Mutating a minibinder against a Sphingomonadaceae monooxygenase

A helix-borne phenylalanine lay in the middle of the site on the target, an antibiotic biosynthesis monooxygenase from Sphingomonadaceae, with leucines, acidic residues and a strand around it. The binder had 75 residues. All structures and binding changes here were computed, and none was observed in an experiment.

Target sequence: MKIVIARAQVISDMREVFVGAAGACVAATRREPGCLAYDMYESLTEPGVFVAVEQWESEVAIDAHFLLPHTAAFLETAARCVTTPPLIEEYEASERRVR

Starting binder: GEEELKEKLRKQAKKLLKQLKNNKSVVMYVRFLDGNVRRYLIVGVVKKEENLTDEEIVEIMFEKFKKEYEEVKKQ

Predicted complex (target, then binder):
């Protein structure tokens, strides 16, 4: 199981464009086979900083995600909205625990 | 070094071109280790109509990785 955390600083004038594209991407990505969780959040203390928190069954599911039109559309739009290249980290999770 | 990275990128470029046979576009990315952390760098989107060769894709990925990796390290 894979956890992906992606952090981006969005240009203030582009926030509405980014949020609209992000919302569409979230909705479409949640319907993908192998997507366990997917959402994007804005930092409470750093205006314009957004974090995607993603949970995937496997690296194969992530690779398939990168082939889909909604992913490409979002990434093309997001590239116009961010100040620097997004920081994207991938973690391996050995087990899922629910309290 | 640089030649090892380019060889890894050639493998990725061939995979991307194969995917473009069945898709109108594919996201270009580089997966790498930064210390003990696995990271992605999103390079861009390749459209089928661009008719890029694998060597052209490798060069795009390599140049973008060099430029943007330094920016990511500053964060």
């Amino acid at each position: 199981m894979k956890i992906v955390i992606a952090r981006a600083q969005v240009i203030s004038d582009m926030r509405e464009v980014f949020v609209g594209a992000a919302g569409a991407c979230v909705a479409a990505t949640r319907r993908e086979p192998g997507c366990l969780a997917y959402d994007m959040y804005e930092s409470l203390t750093e205006p314009g900083v957004f974090v995607a928190v993603e949970q995937w069954e496997s690296e194969v599911a992530i690779d398939a995600h990168f082939l889909l039109p909604h992913t490409a559309a979002f990434l093309e739009t997001a590239a116009r909205c961010v100040t620097t290249p997004p920081l994207i980290e991938e973690y391996e999770a050995s087990e899922r625990r629910v309290r | 070094g640089e030649e090892e990275l380019k060889e890894k990128l050639r493998k990725q470029a061939k995979k991307l071109l194969k995917q473009l046979k069945n898709n109108k576009s594919v996201v270009m990315y580089v997966r790498f280790l930064d210390g003990n952390v696995r990271r992605y760098l999103i390079v861009g989107v390749v459209k089928k109509e661009e008719n890029l060769t694998d060597e052209e894709i490798v060069e795009i990925m390599f140049e973008k990785f060099k430029k943007e990796y330094e920016e990511v390290k500053k964060q």

At the start, the binder's second strand paired with the target's strand at Ile88 and Glu90, while its first strand lay against the target's Phe66. Each mutation was made in the incumbent, the best binder so far, and judged against it.

The mutant changing valine 45 to histidine ranked far lower, and no reliable pose emerged. In the binder's second strand, Val45 had rested against the target's Ala72 and Glu76. A larger, polar ring probably suited that helix surface poorly.

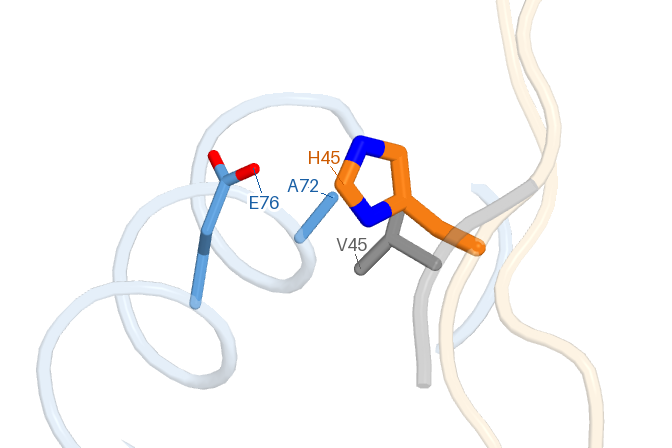
Valine 45 to histidine beside the target's Ala72 and Glu76, with the old side chain gray, the new one orange and target residues blue. Each close-up shows one of several predicted models, with close polar atoms joined by dashes; the description keeps to bonds found in a majority of the models.

Changing tyrosine 29 to histidine, in the first strand, left predicted affinity about the same. The shorter ring kept its contact with the target's Phe66 but gave up the hydrogen bond to Asp63, which thus seemed dispensable. Elsewhere, the binder's Arg39 settled against the target's Ile88.

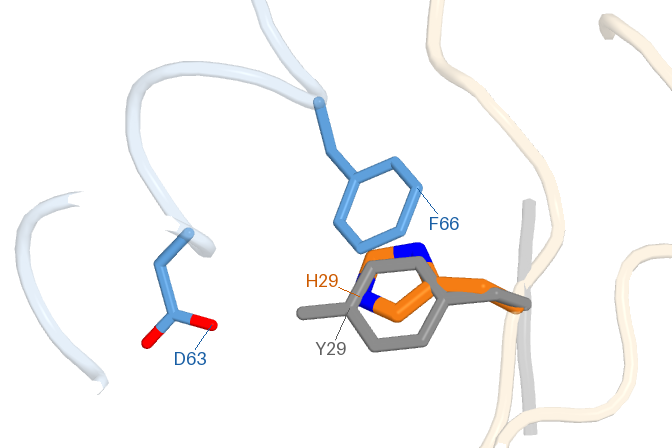
Tyrosine 29 to histidine, with the target's Asp63 and Phe66.

With glutamate 68 to asparagine, in the binder's second helix, the design scored level with the incumbent. Both side chains lay against the target's Pro85, a contact that apparently needed no charge.

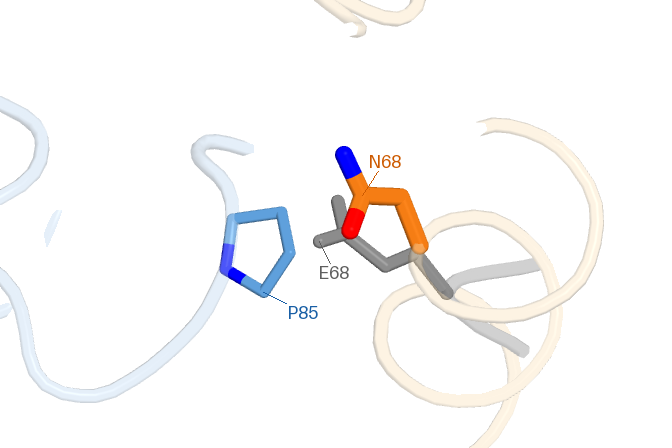
Glutamate 68 to asparagine, next to the target's Pro85.

Mutating arginine 39 to tyrosine made no real difference to the ranking. From the second strand, arginine had only grazed the target's Leu87, Ile88 and Glu89. The ring made fuller contact with Leu87 and Glu89, for no predicted benefit.

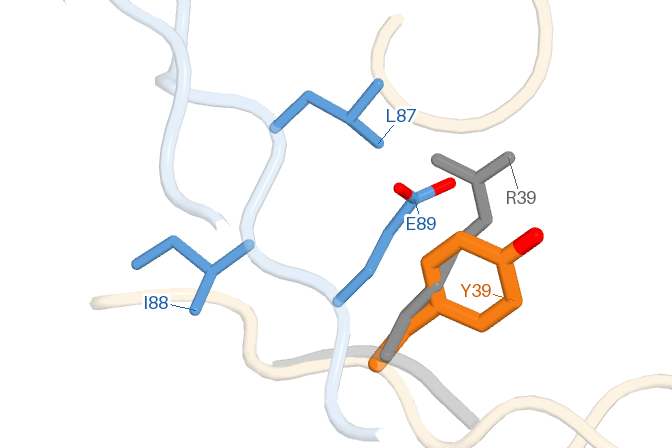
Arginine 39 to tyrosine, with the target's Leu87, Ile88 and Glu89.

The valine 45 to asparagine mutant was predicted to bind far more weakly. As with histidine, the complex could not be modelled with confidence. Asparagine is close to valine in size, so the likelier common cause was losing a nonpolar, strand-favoring residue opposite the target's Ala72 and Glu76.

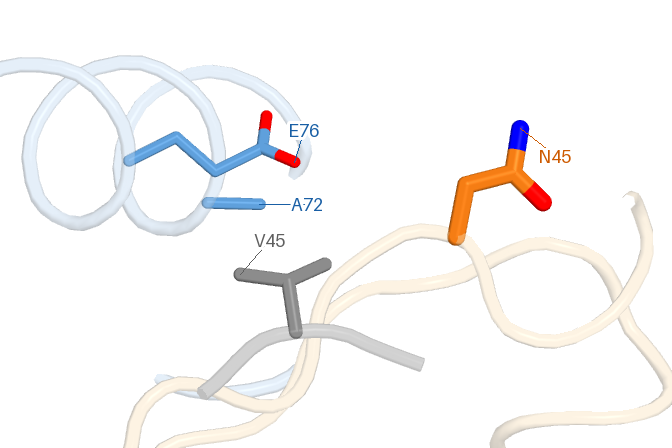
Valine 45 to asparagine, laid onto the earlier pose beside the target's Ala72 and Glu76.

Predicted affinity held steady when the binder's valine 72 went to isoleucine. This second-helix residue had just brushed the target's Pro85 and Leu87, and the larger side chain found no lasting contact.

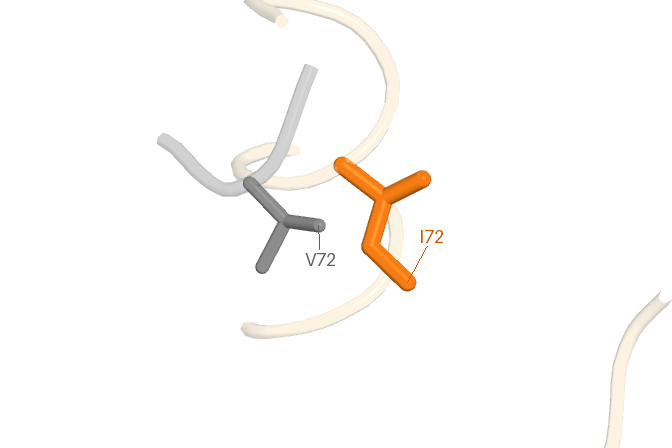
Valine 72 to isoleucine, with the old binder laid onto the new pose and no target residue close enough to draw.

The mutant taking tyrosine 29 to phenylalanine scored below the incumbent. It still met the target's Phe66 but had no hydroxyl for Asp63. The binder's Leu41 gained contact with the target's Pro85 and Leu87, and its Ile42 a backbone hydrogen bond to Pro86. Meanwhile its Gln19 left the target's Leu67, and its Arg31 left Glu59. Histidine had shed the Asp63 bond harmlessly, so this rearrangement, or a wholly nonpolar ring beside an acid, was the more plausible cost.

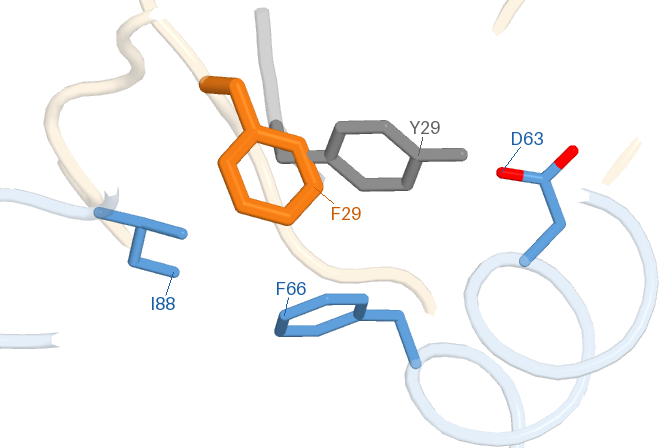
Tyrosine 29 to phenylalanine, with the target's Asp63, Phe66 and Ile88.

Changing tyrosine 40 to isoleucine raised predicted affinity, and the mutant became the incumbent. This second-strand residue kept its backbone hydrogen bond to the target's Ile88 and its packing against Ile88 and Glu90, but lost contact with Phe66 and the hydrogen bond to Glu90. The binder's Arg31 now formed a salt bridge with Glu90. Removing the bulky ring may have let a charged partner reach that carboxylate.

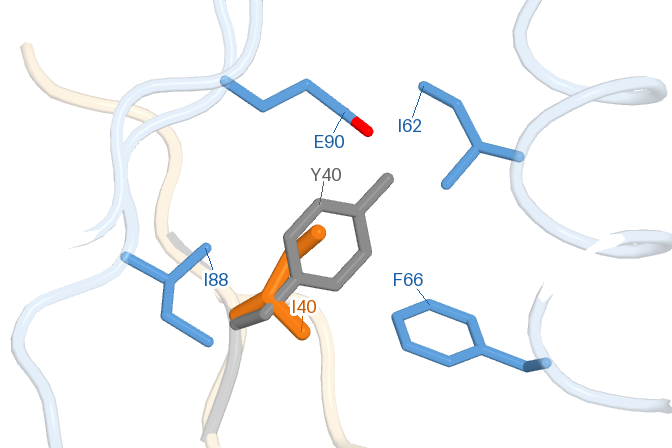
Tyrosine 40 to isoleucine, among the target's Ile62, Phe66, Ile88 and Glu90.

Mutating arginine 31 to methionine lowered predicted affinity. From the first strand, arginine had formed salt bridges with the target's Glu59, Asp63 and Glu90, whereas methionine merely skimmed the glutamates. A new contact between the binder's Val37 and the target's Tyr91 did not compensate, suggesting that this acidic cluster needed a positive charge.

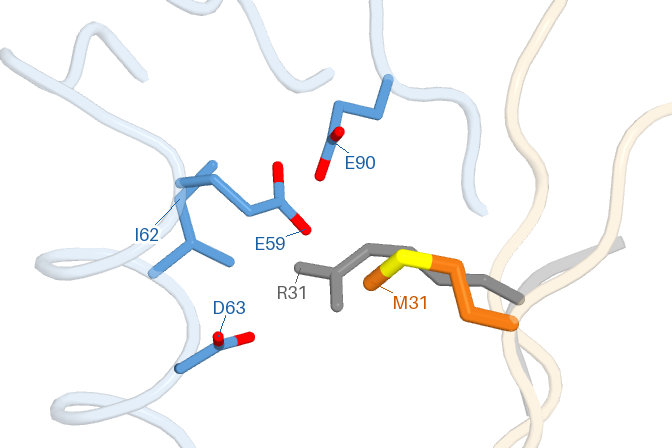
Arginine 31 to methionine, with the target's Glu59, Ile62, Asp63 and Glu90.

The arginine 38 to asparagine mutant ranked alongside the incumbent. Salt bridges to the target's Glu59 and Glu90 disappeared, but so did a like-charge approach to its Lys2, and the effects may have cancelled. The second strand's backbone hydrogen bond to Glu90 survived.

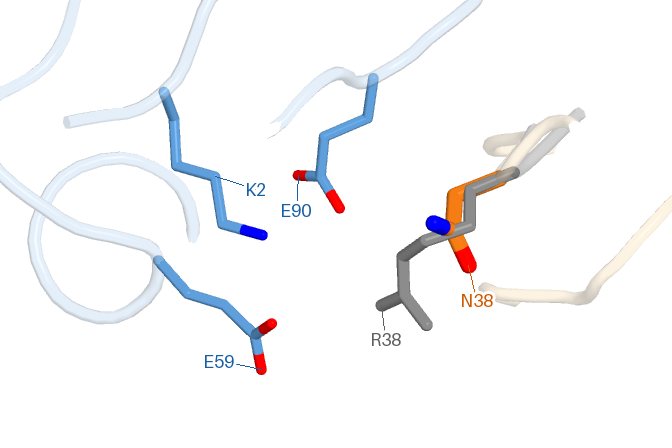
Arginine 38 to asparagine, near the target's Lys2, Glu59 and Glu90.

With arginine 39 to valine, the binder was predicted to bind more tightly, and it took over as incumbent. Arginine had by then been leaning on the target's Leu87, while valine scarcely reached Ile88, and the binder's Val27 lost its backbone hydrogen bond to the target's Phe66. These contacts did not explain the gain. A compact, branched side chain perhaps steadied the pairing strand.

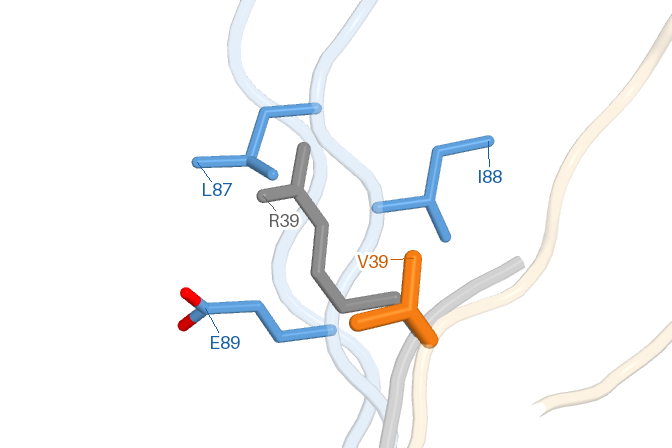
Arginine 39 to valine, with the target's Leu87, Ile88 and Glu89.

Changing glutamine 19 to methionine, in the first helix, sent the design far below the incumbent. Both residues lay against the target's Leu67, so the contacts offered no explanation. Greater hydrophobicity was no advantage here, even beside a leucine.

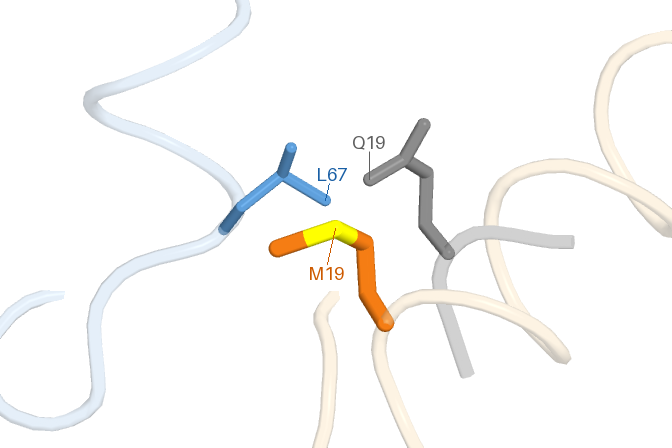
Glutamine 19 to methionine, beside the target's Leu67.

Tyrosine 29 to histidine, now in a binder carrying Val39 and Ile40, ranked higher and was kept. Histidine again held the target's Phe66 and released Asp63. The binder's Asn23 reached the target's Leu67, and its Val27 regained the backbone hydrogen bond to Phe66 while leaving Ala72. The same mutation had been neutral earlier, so its value seemed to depend on the changes in the adjoining strand.

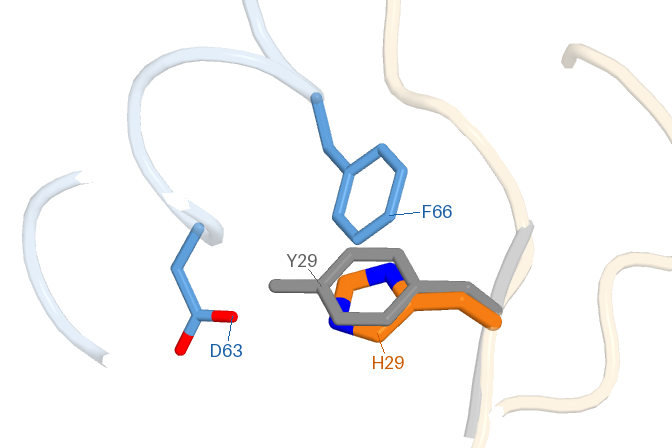
Tyrosine 29 to histidine in the later background, with the target's Asp63 and Phe66.

Predicted affinity fell sharply with asparagine 23 to aspartate. This loop residue moved from the target's Leu67 to Pro69. The binder's Val27 regained the target's Ala72, but its Val45 lost Ala72 and its Val37 lost Tyr91. A negative charge was probably unwelcome against the leucine, and the disturbance appeared to spread along the interface.

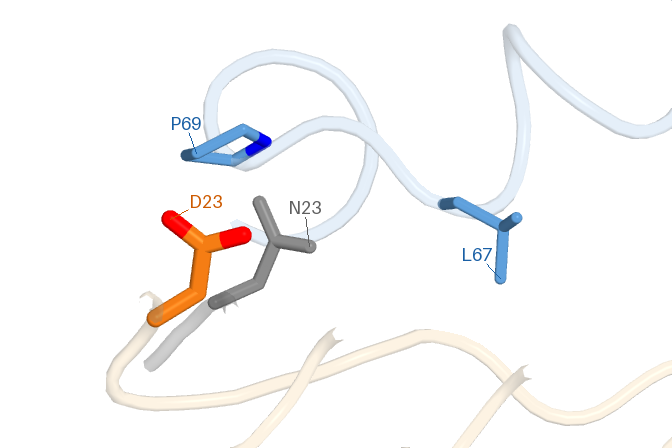
Asparagine 23 to aspartate near the target's Leu67 and Pro69, with the old binder laid onto the new pose.

The lysine 11 to glutamate mutant was predicted to bind more weakly. Neither residue, in the first helix, made steady contact with the target, so any cause was indirect. Reversing the charge may have added long-range repulsion from the acidic site or unsettled the binder itself.

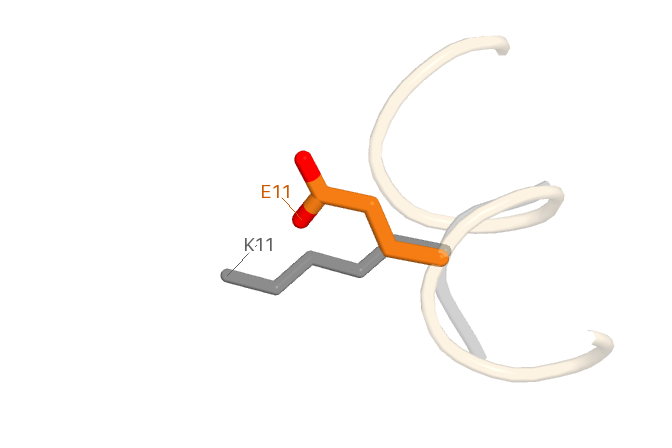
Lysine 11 to glutamate, with no target residue close enough to draw.

Mutating histidine 29 to isoleucine gave a mutant that ranked much lower. Isoleucine still touched the target's Phe66, but the pose shifted, parting the binder's Asn23 from Leu67 and loosening its Arg31 against Glu90. Taken with phenylalanine, this suggested that the position preferred a flat ring bearing a polar group.

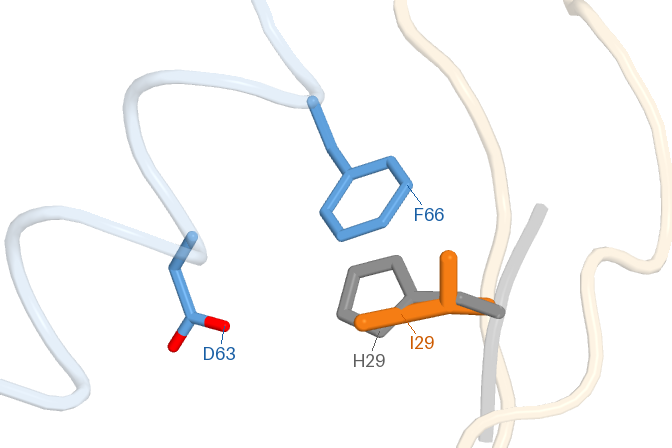
Histidine 29 to isoleucine, with the target's Asp63 and Phe66.

With valine 26 to alanine, the design scored far below the incumbent. In the first strand, valine had covered the target's Leu67, whereas alanine hardly reached Leu67 or Phe66. The binder's Glu68 picked up the target's Pro85, and its Arg31 stopped packing against Glu90. A lone methyl group was probably too small for this hydrophobic patch.

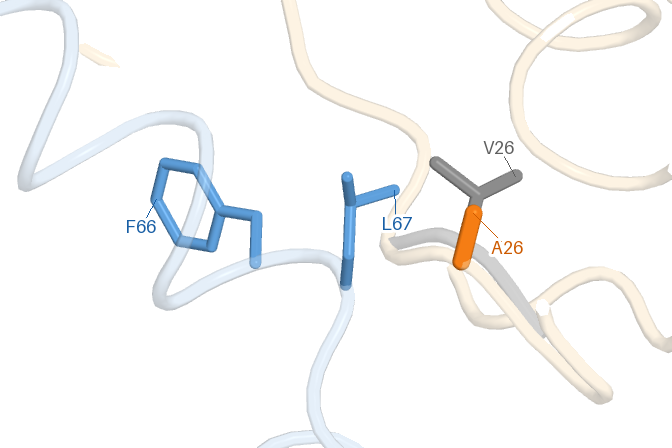
Valine 26 to alanine, with the target's Phe66 and Leu67.

The best design combined tyrosine 29 to histidine, arginine 39 to valine and tyrosine 40 to isoleucine. It ranked far higher than the start, with a confidently modelled interface in which its Ile40 also touched the target's Phe66.

Final binder: GEEELKEKLRKQAKKLLKQLKNNKSVVMHVRFLDGNVRVILIVGVVKKEENLTDEEIVEIMFEKFKKEYEEVKKQ

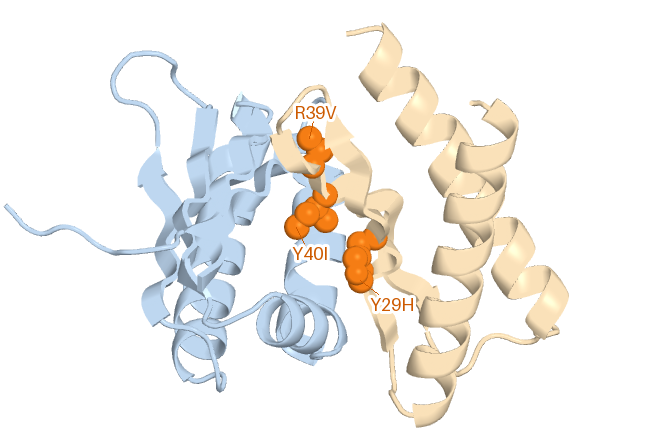
The final complex, with the target pale blue, the binder pale orange and side chains differing from the start as orange spheres.

Overall, the predictions favored a binder strand paired with the target's Ile88 and Glu90, carrying compact, branched side chains at positions 39 and 40. They favored valines at binder positions 26 and 45, against the target's Leu67 and Ala72, and a polar ring at 29, ultimately histidine, against Phe66. The binder's Arg31 suited the target's acidic cluster, while neutral amides at binder positions 19 and 23 suited Leu67. The binder's Val27 and Ile42 covered the target's Phe66 and Leu75, and its Lys47 paired with Glu76, though these were never varied. Binder positions 38, 68 and 72 tolerated the substitutions tried. The predictions disfavored polar residues at 45, a smaller side chain at 26, wholly nonpolar ones at 29, methionine at 19 or 31, and negative charge at 11 or 23.